Antibody variants against a winged helix-turn-helix regulator

The target is a winged helix-turn-helix transcriptional regulator from Chloroflexota.

Target sequence: MTALVFDALGHPTRREILTLLRAAPMPVGAIADHFPVSRPAISKHLRILQEAGLVNVCEQGTRNIFSINPSGFLEAKGYLEQFWDQALGSFQNFAEGMSGE

Starting antibody Fv, with VH and VL each numbered sequentially: VH: EVQLVQSGAEVKKPGSSVKVSCKASGYTFTYYFMHWVRQAPGQGLEWIGEISTASGKTNYNQKFKDRATLTVDKSTSTAYMELSSLRSEDTAVYYCARDTDDPWRIDQLYIWGQGTLVTVSS VL: DIQMTQSPSSVSASVGDRVTITCKASQGIEDNLAWYQQKPGKSPKLLIYAVGNLASGVPSRFSDSGSGTDFTLTISSLQPEDFATYFCQQNYEKERTFGGGTKVEIK

Here is the predicted structure of the unmutated complex.
Amino acid sequence: MTALVFDALGHPTRREILTLLRAAPMPVGAIADHFPVSRPAISKHLRILQEAGLVNVCEQGTRNIFSINPSGFLEAKGYLEQFWDQALGSFQNFAEGMSGE
Amino acid sequence: EVQLVQSGAEVKKPGSSVKVSCKASGYTFTYYFMHWVRQAPGQGLEWIGEISTASGKTNYNQKFKDRATLTVDKSTSTAYMELSSLRSEDTAVYYCARDTDDPWRIDQLYIWGQGTLVTVSS
Amino acid sequence: DIQMTQSPSSVSASVGDRVTITCKASQGIEDNLAWYQQKPGKSPKLLIYAVGNLASGVPSRFSDSGSGTDFTLTISSLQPEDFATYFCQQNYEKERTFGGGTKVEIK
Repeated sequence: MTALVFDALGHPTRREILTLLRAAPMPVGAIADHFPVSRPAISKHLRILQEAGLVNVCEQGTRNIFSINPSGFLEAKGYLEQFWDQALGSFQNFAEGMSGE
Repeated sequence: EVQLVQSGAEVKKPGSSVKVSCKASGYTFTYYFMHWVRQAPGQGLEWIGEISTASGKTNYNQKFKDRATLTVDKSTSTAYMELSSLRSEDTAVYYCARDTDDPWRIDQLYIWGQGTLVTVSS
Repeated sequence: DIQMTQSPSSVSASVGDRVTITCKASQGIEDNLAWYQQKPGKSPKLLIYAVGNLASGVPSRFSDSGSGTDFTLTISSLQPEDFATYFCQQNYEKERTFGGGTKVEIK
């Protein structure tokens, strides 16, 4: 689960796809219009993102509409927050006017 | 049954144009892209271009972009490929092909027409 | 555009032989490659797409491998119906391109 999410996020094209989908759900053709690569190339990236739980797919007629799955990011967020929690704990041990975030 | 039926063989003179038709049946025409591919006698396959049957948007092989025109007629479920300024090198079998019906709409040339021989001779 | 160099141009083989065909892309295409089979007088037929995905009805003796620029098609035990011409195609960029083809002939 966490490994799939980080593998999926490791490709710049997949990160750019997620940025597009943050603005609106879209079919593969609309996504591909933002890239120099073909619809099959984009569709492979979308499958990787969906298998990692980062996008949802909804069938509307013959089109698959892709959207962000916010809950899919929770594992990656939680993993990264462990490092911040350790860093914040170290600052709090210095016991000086640090904001405790 | 899904079928792509192309127009019959044509003989053309250099400098003229040809328009090949591809009639689709057995599926909803506007749901898939149509591709065009040609093959000169004894030679390999050459991609000409693709068209969205829904929007009419096209992508062409750069070699053909100034001479090839892809169109569709939704009312008859028919795709067309027109090639102008014909030369002897354009003698080939011209195929239409529909993409796959993969649920992710991955673009694969799964269903092919029977081919149309276009002969260009003086 | 991305050029696809296919080799050999022909191969003579017997029923039961293992046949390997190679395809090289002029730049990286990841796994965005398809293989087509064509028999004389017939339209091409899709065999394998996106490296490792057999099209419906394609026998398991067909397989492919590769990523990036170097790809292979393998027929593990050649059957009489496999004598045909084989083409690779990249579908990585919007302008698709085919390899030059490999004719598999009976020895």

All structures here, and all gains, losses or ties in binding, are computed rather than measured.

1. Does VH F33Y make a better or a worse predicted binder? Neither; it stays comparable. Either ring at this CDR-H1 position lies against target Arg39, and the added hydroxyl finds no new partner. The starting design remains the template, the best design so far.

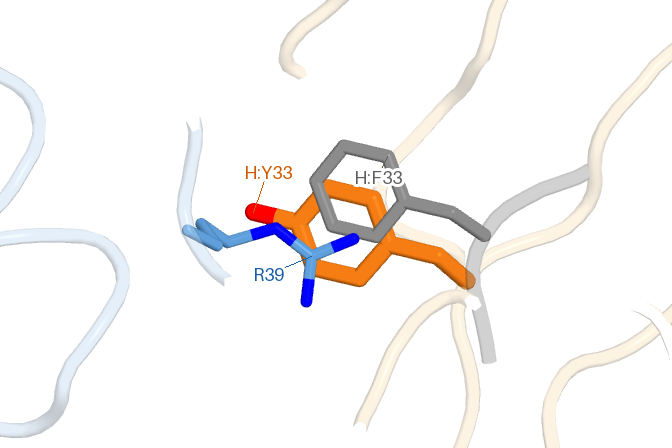
VH F33Y beside target Arg39, with the old side chain gray, the new one orange and the target blue. Here and below, any dashes link polar atoms that lie close in one sampled model; a bond that most other predictions lack is treated as absent in the text.

2. Is modelled binding tighter, looser or the same with VH D99E? Tighter. In CDR-H3, Asp99 has no steady target contact, whereas Glu99 forms a salt bridge with target Arg39. The extra methylene probably brings the negative charge within easier reach. This mutant becomes the template.

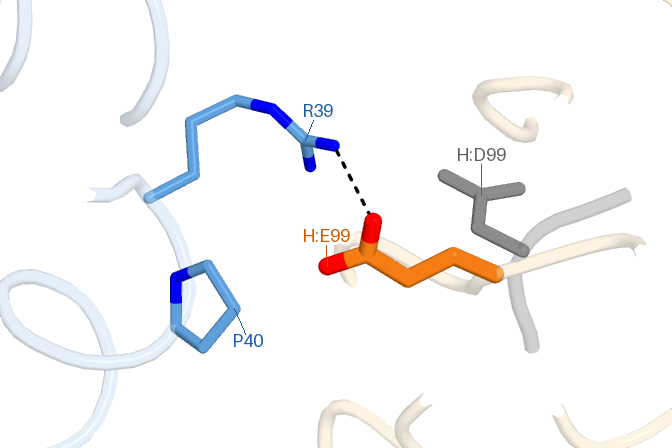
VH D99E with target Arg39 and Pro40.

3. How does VH Y31K change predicted binding? It boosts it. Lysine keeps the tyrosine's contact with target Thr62 and adds a salt bridge to target Glu59, suggesting that a long, positive side chain suits this part of CDR-H1. The swap is carried forward.

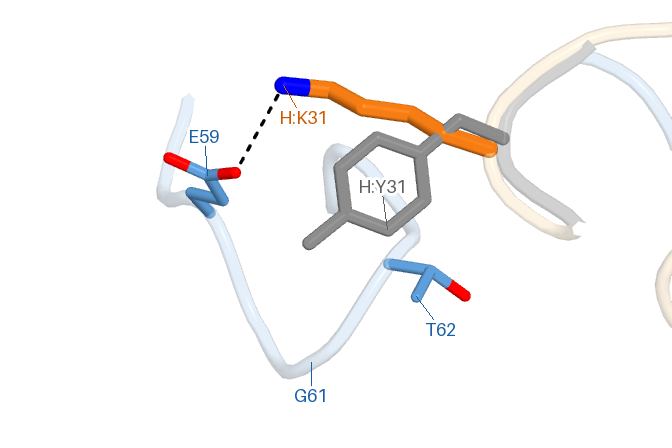
VH Y31K with target Glu59, Gly61 and Thr62.

4. True or false: VH F33Y with VL E93M would raise computed affinity? True, it goes up. VH residue 33 still rests on target Arg39. In CDR-L3, Glu93 only grazes target Val37 and Ser38, while Met93 packs against target Pro36. Contact with target Ala41 passes from VL Asn32 to VL Tyr92. Nonpolar packing by methionine is a plausible cause, but that swap is not tested alone. Both enter the template.

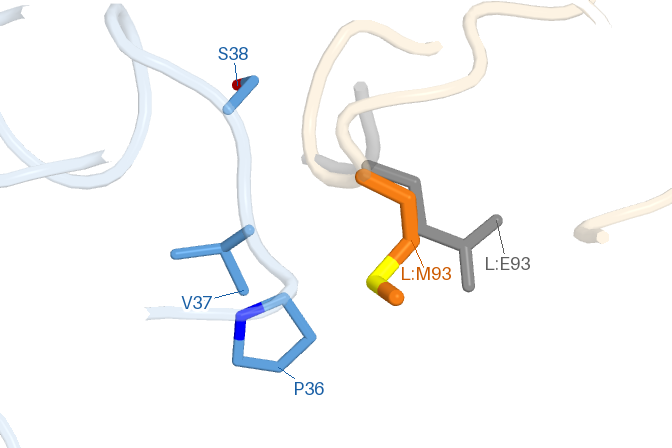
VL E93M with target Pro36, Val37 and Ser38.

5. Is the predicted effect of VH T30S enhancing, neutral or detrimental? Neutral. In CDR-H1, Thr30 just brushes target Thr62, and the smaller serine settles against it without evident benefit. The template keeps threonine.

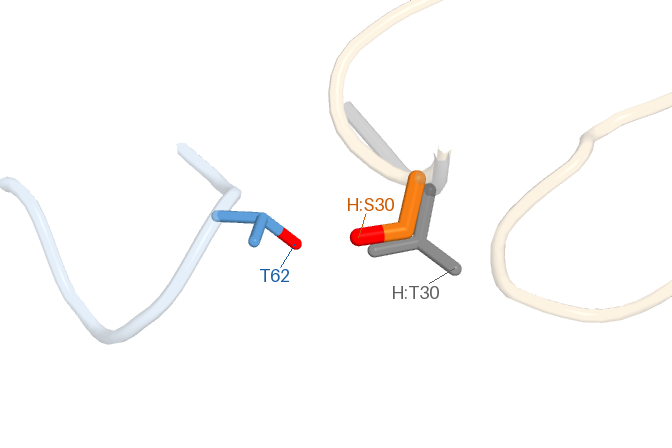
VH T30S beside target Thr62.

6. Does VH Y33I damage modelled binding? It does; binding suffers. Isoleucine still touches target Arg39, but that arginine loses its salt bridge with VH Glu50, along with its proximity to the like-charged VL Arg96. VL Asp31 gains packing against target Lys44. A flat ring may position target Arg39 better than a branched chain, and tyrosine stays.

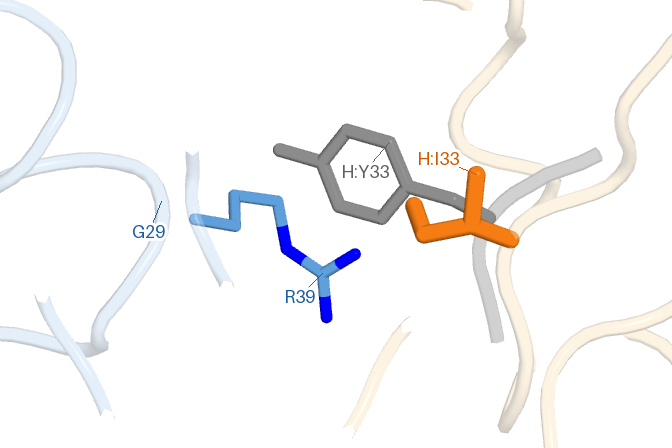
VH Y33I with target Gly29 and Arg39.

7. Would VH R105D be expected to give a better or a worse binder? Neither; the two are comparable. Arg105 in CDR-H3 sits near another positive charge, target Arg47, while aspartate makes no lasting contact. The apparent repulsion seems to cost little, and the template is unchanged.

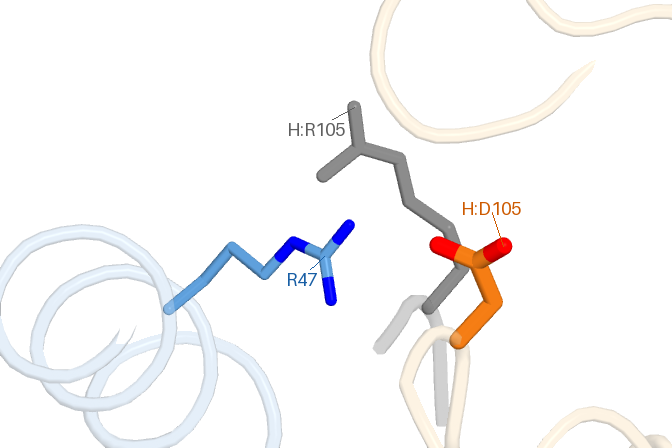
VH R105D beside target Arg47.

8. What is the computed verdict on VH E99D with VH R105W: tighter, looser or the same? The same. Shortening VH residue 99 loses the bridge to target Arg39, while tryptophan replaces a like-charge pairing with packing along target Lys44 and Arg47. VL Glu30 also gains a hydrogen bond to target His11, and VL Asn32 meets target Ala41. Gains and losses may cancel; neither swap is kept.

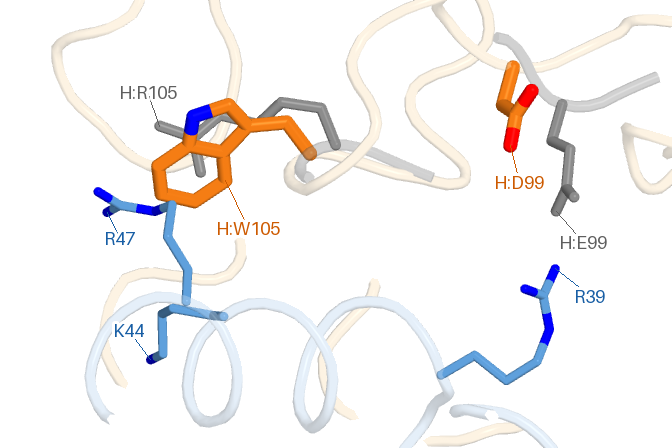
VH R105W and E99D with target Arg39, Lys44 and Arg47.

9. What does VH H35F do to predicted binding? It leaves it as is. His35 in CDR-H1 hardly reaches target Arg39, and phenylalanine has no stable target contact. Target Arg39 loses its bridge to VH Glu50, but also parts from VL Arg96 and gains packing with VH Asp107, perhaps in compensation. Histidine stays.

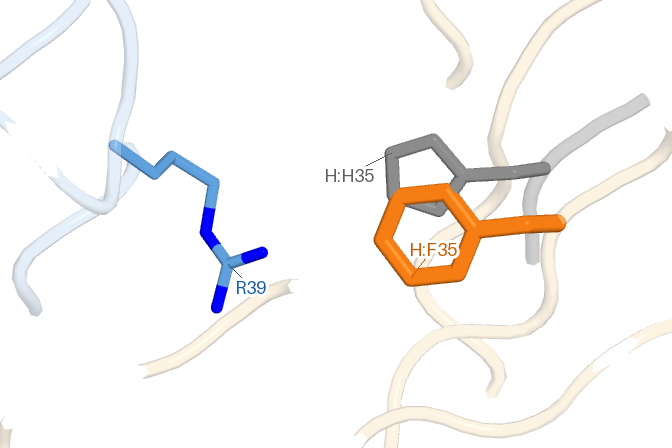
VH H35F beside target Arg39.

10. True or false: VH W104S would boost modelled affinity? False; it goes down. Trp104 in CDR-H3 spans target Leu46, Arg47 and Gln50 on a helix and Val57 and Phe66 on strands. Serine reaches only Arg47, and VH Ile106 loses contact with target Ser43. Uncovering this largely nonpolar patch probably explains the loss. The template keeps tryptophan.

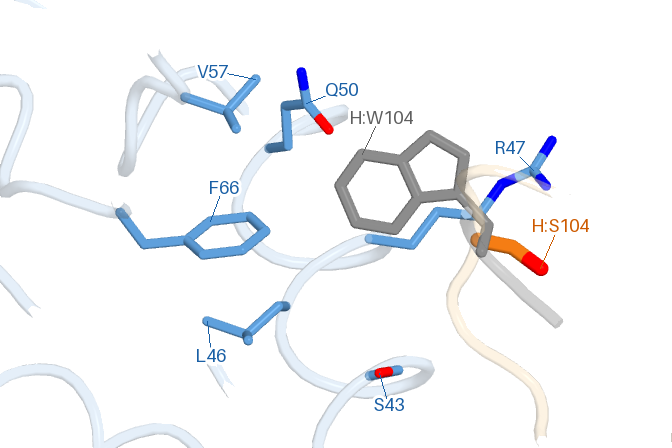
VH W104S with target Leu46, Arg47, Gln50, Val57 and Phe66.

11. For computed affinity, is VH K57M enhancing, neutral or detrimental? Neutral. Lys57 in CDR-H2 both packs against target Asp33 and forms a salt bridge with it. Methionine preserves only the packing, so the bridge appears dispensable. The swap is not adopted.

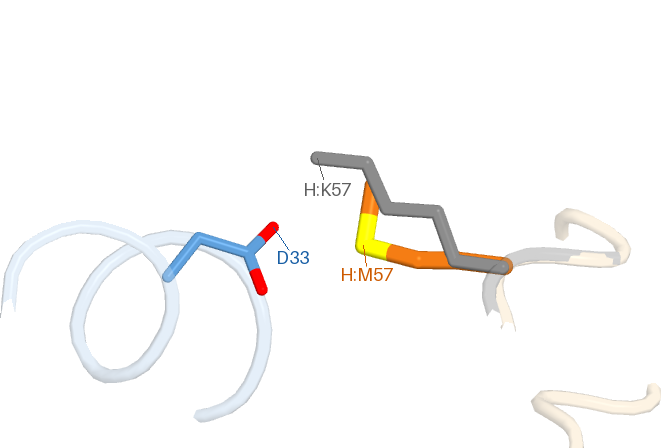
VH K57M beside target Asp33.

12. Does VH T28V with VL N91D harm predicted binding? It doesn't; binding is stable. Valine in CDR-H1 turns a glancing contact with target Thr62 into packing. In CDR-L3, aspartate retains asparagine's backbone hydrogen bond to target Ser38 and its contact with target Pro40, as their similar shapes would suggest. The template stands.

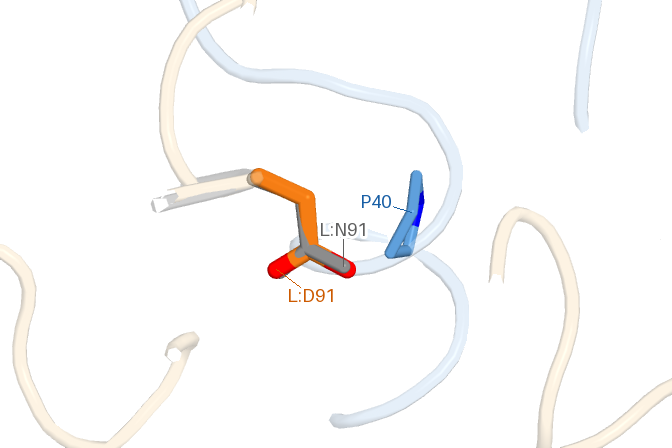
VL N91D beside target Pro40.

13. Is the VH W104R mutant modelled as a better or a worse binder? A worse one. Arginine makes a backbone hydrogen bond to target Arg47 but gives up tryptophan's packing across the helix and strands. A long, charged chain seems a poor substitute for a broad ring, so the swap is dropped.

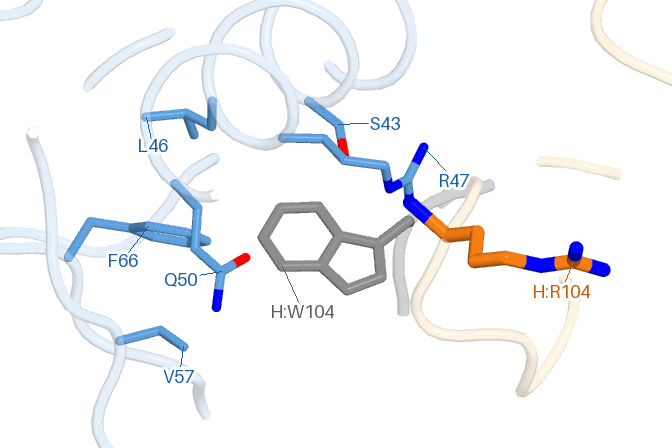
VH W104R with target Leu46, Arg47, Gln50, Val57 and Phe66.

14. With VH A54D and VH E99D together, is expected binding tighter, looser or the same? The same. In CDR-H2, Asp54 forms a salt bridge with target Arg63, where alanine has no steady partner. VH Asp99 keeps the bridge to target Arg39 this time, so the shorter acid can reach it. The separate effects are unresolved, and neither swap is retained.

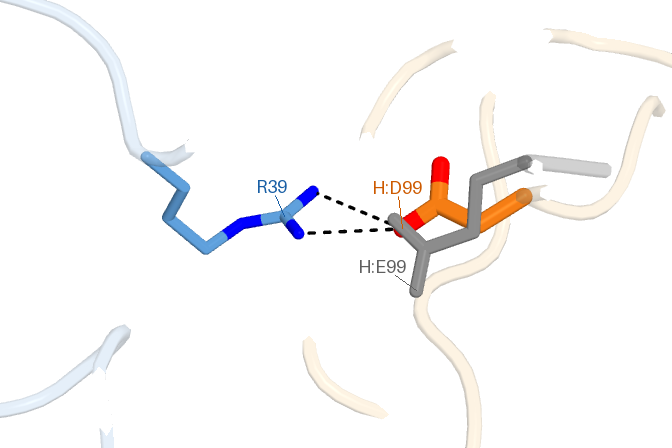
VH E99D beside target Arg39.

15. How does VH D107G alter computed binding? It boosts it. In the template, Asp107 of CDR-H3 lies against target Pro40 without a salt bridge to the target. Glycine scarcely touches that proline, and VH Thr30 gains a backbone hydrogen bond to target Thr62. The local contacts do not explain the gain, though shedding a charge or freeing the loop might. This mutant becomes the template.

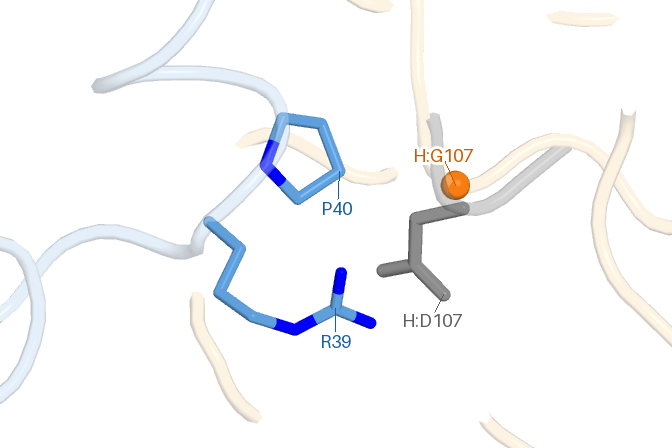
VH D107G with target Arg39 and Pro40.

16. True or false: VH K57E with VH E99N would increase predicted affinity? False; it falls sharply. VH Glu57 faces target Asp33 with a like charge in place of a salt bridge, and the uncharged VH Asn99 loses the bridge to target Arg39. VH Ile106 also comes away from target Val28 and Pro40, and VH Thr30 loses its hydrogen bond. Both charge changes may contribute, and neither is kept.

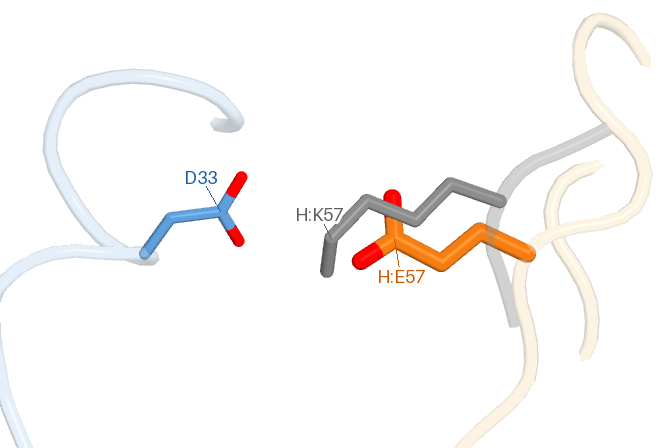
VH K57E beside target Asp33.

17. Is VH T30H modelled as enhancing, neutral or detrimental? Neutral. Histidine trades threonine's backbone hydrogen bond to target Thr62 for packing against the same loop residue, apparently an even exchange. The template is unchanged.

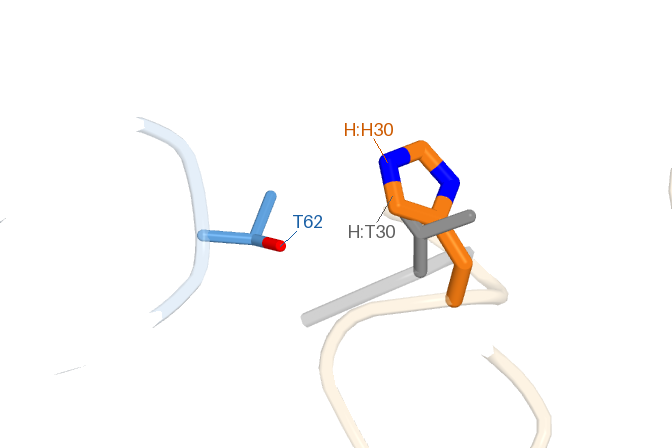
VH T30H beside target Thr62.

18. Does VH T30S damage predicted binding on the current template? It doesn't; binding holds. Serine loses the backbone hydrogen bond and only skims target Thr62, suggesting that this bond contributes little. Threonine stays.

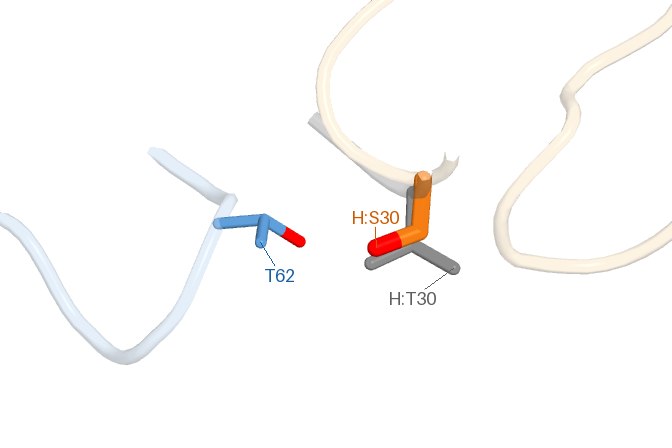
VH T30S beside target Thr62.

The best design overall is mutant 15, which carries VH Y31K, F33Y, D99E and D107G with VL E93M. It is predicted to bind far better than the start, with a confidently modelled interface.

Its sequence: VH: EVQLVQSGAEVKKPGSSVKVSCKASGYTFTKYYMHWVRQAPGQGLEWIGEISTASGKTNYNQKFKDRATLTVDKSTSTAYMELSSLRSEDTAVYYCARETDDPWRIGQLYIWGQGTLVTVSS VL: DIQMTQSPSSVSASVGDRVTITCKASQGIEDNLAWYQQKPGKSPKLLIYAVGNLASGVPSRFSDSGSGTDFTLTISSLQPEDFATYFCQQNYMKERTFGGGTKVEIK

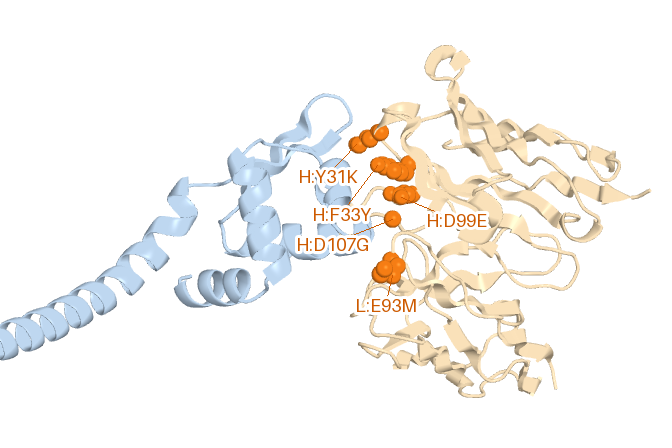
The final complex, with the target pale blue, the binder pale orange and side chains that differ from the start as orange spheres.

For this target, the predictions favor tryptophan at VH 104, covering the patch around target Leu46, Val57 and Phe66. Around target Arg39, they favor an aromatic ring at VH 33 and glutamate at VH 99, alongside VH Glu50. Lysine is preferred to tyrosine at VH 31, although its bridge to target Glu59 is absent from the final model, and glycine to aspartate at VH 107.

The favored design also lays CDR-L3 along a target loop. VL Met93, introduced in a paired swap, packs against target Pro36 and Val37. VL Asn91 and Tyr92 hydrogen-bond to target Ser38, and VL Lys94 to the nearby target backbone.

The predictions disfavor serine or arginine at VH 104, isoleucine at VH 33, and especially an acid at VH 57 combined with loss of the acid at VH 99. They tolerate the alternatives tried at VH 30 and 105, without rewarding them.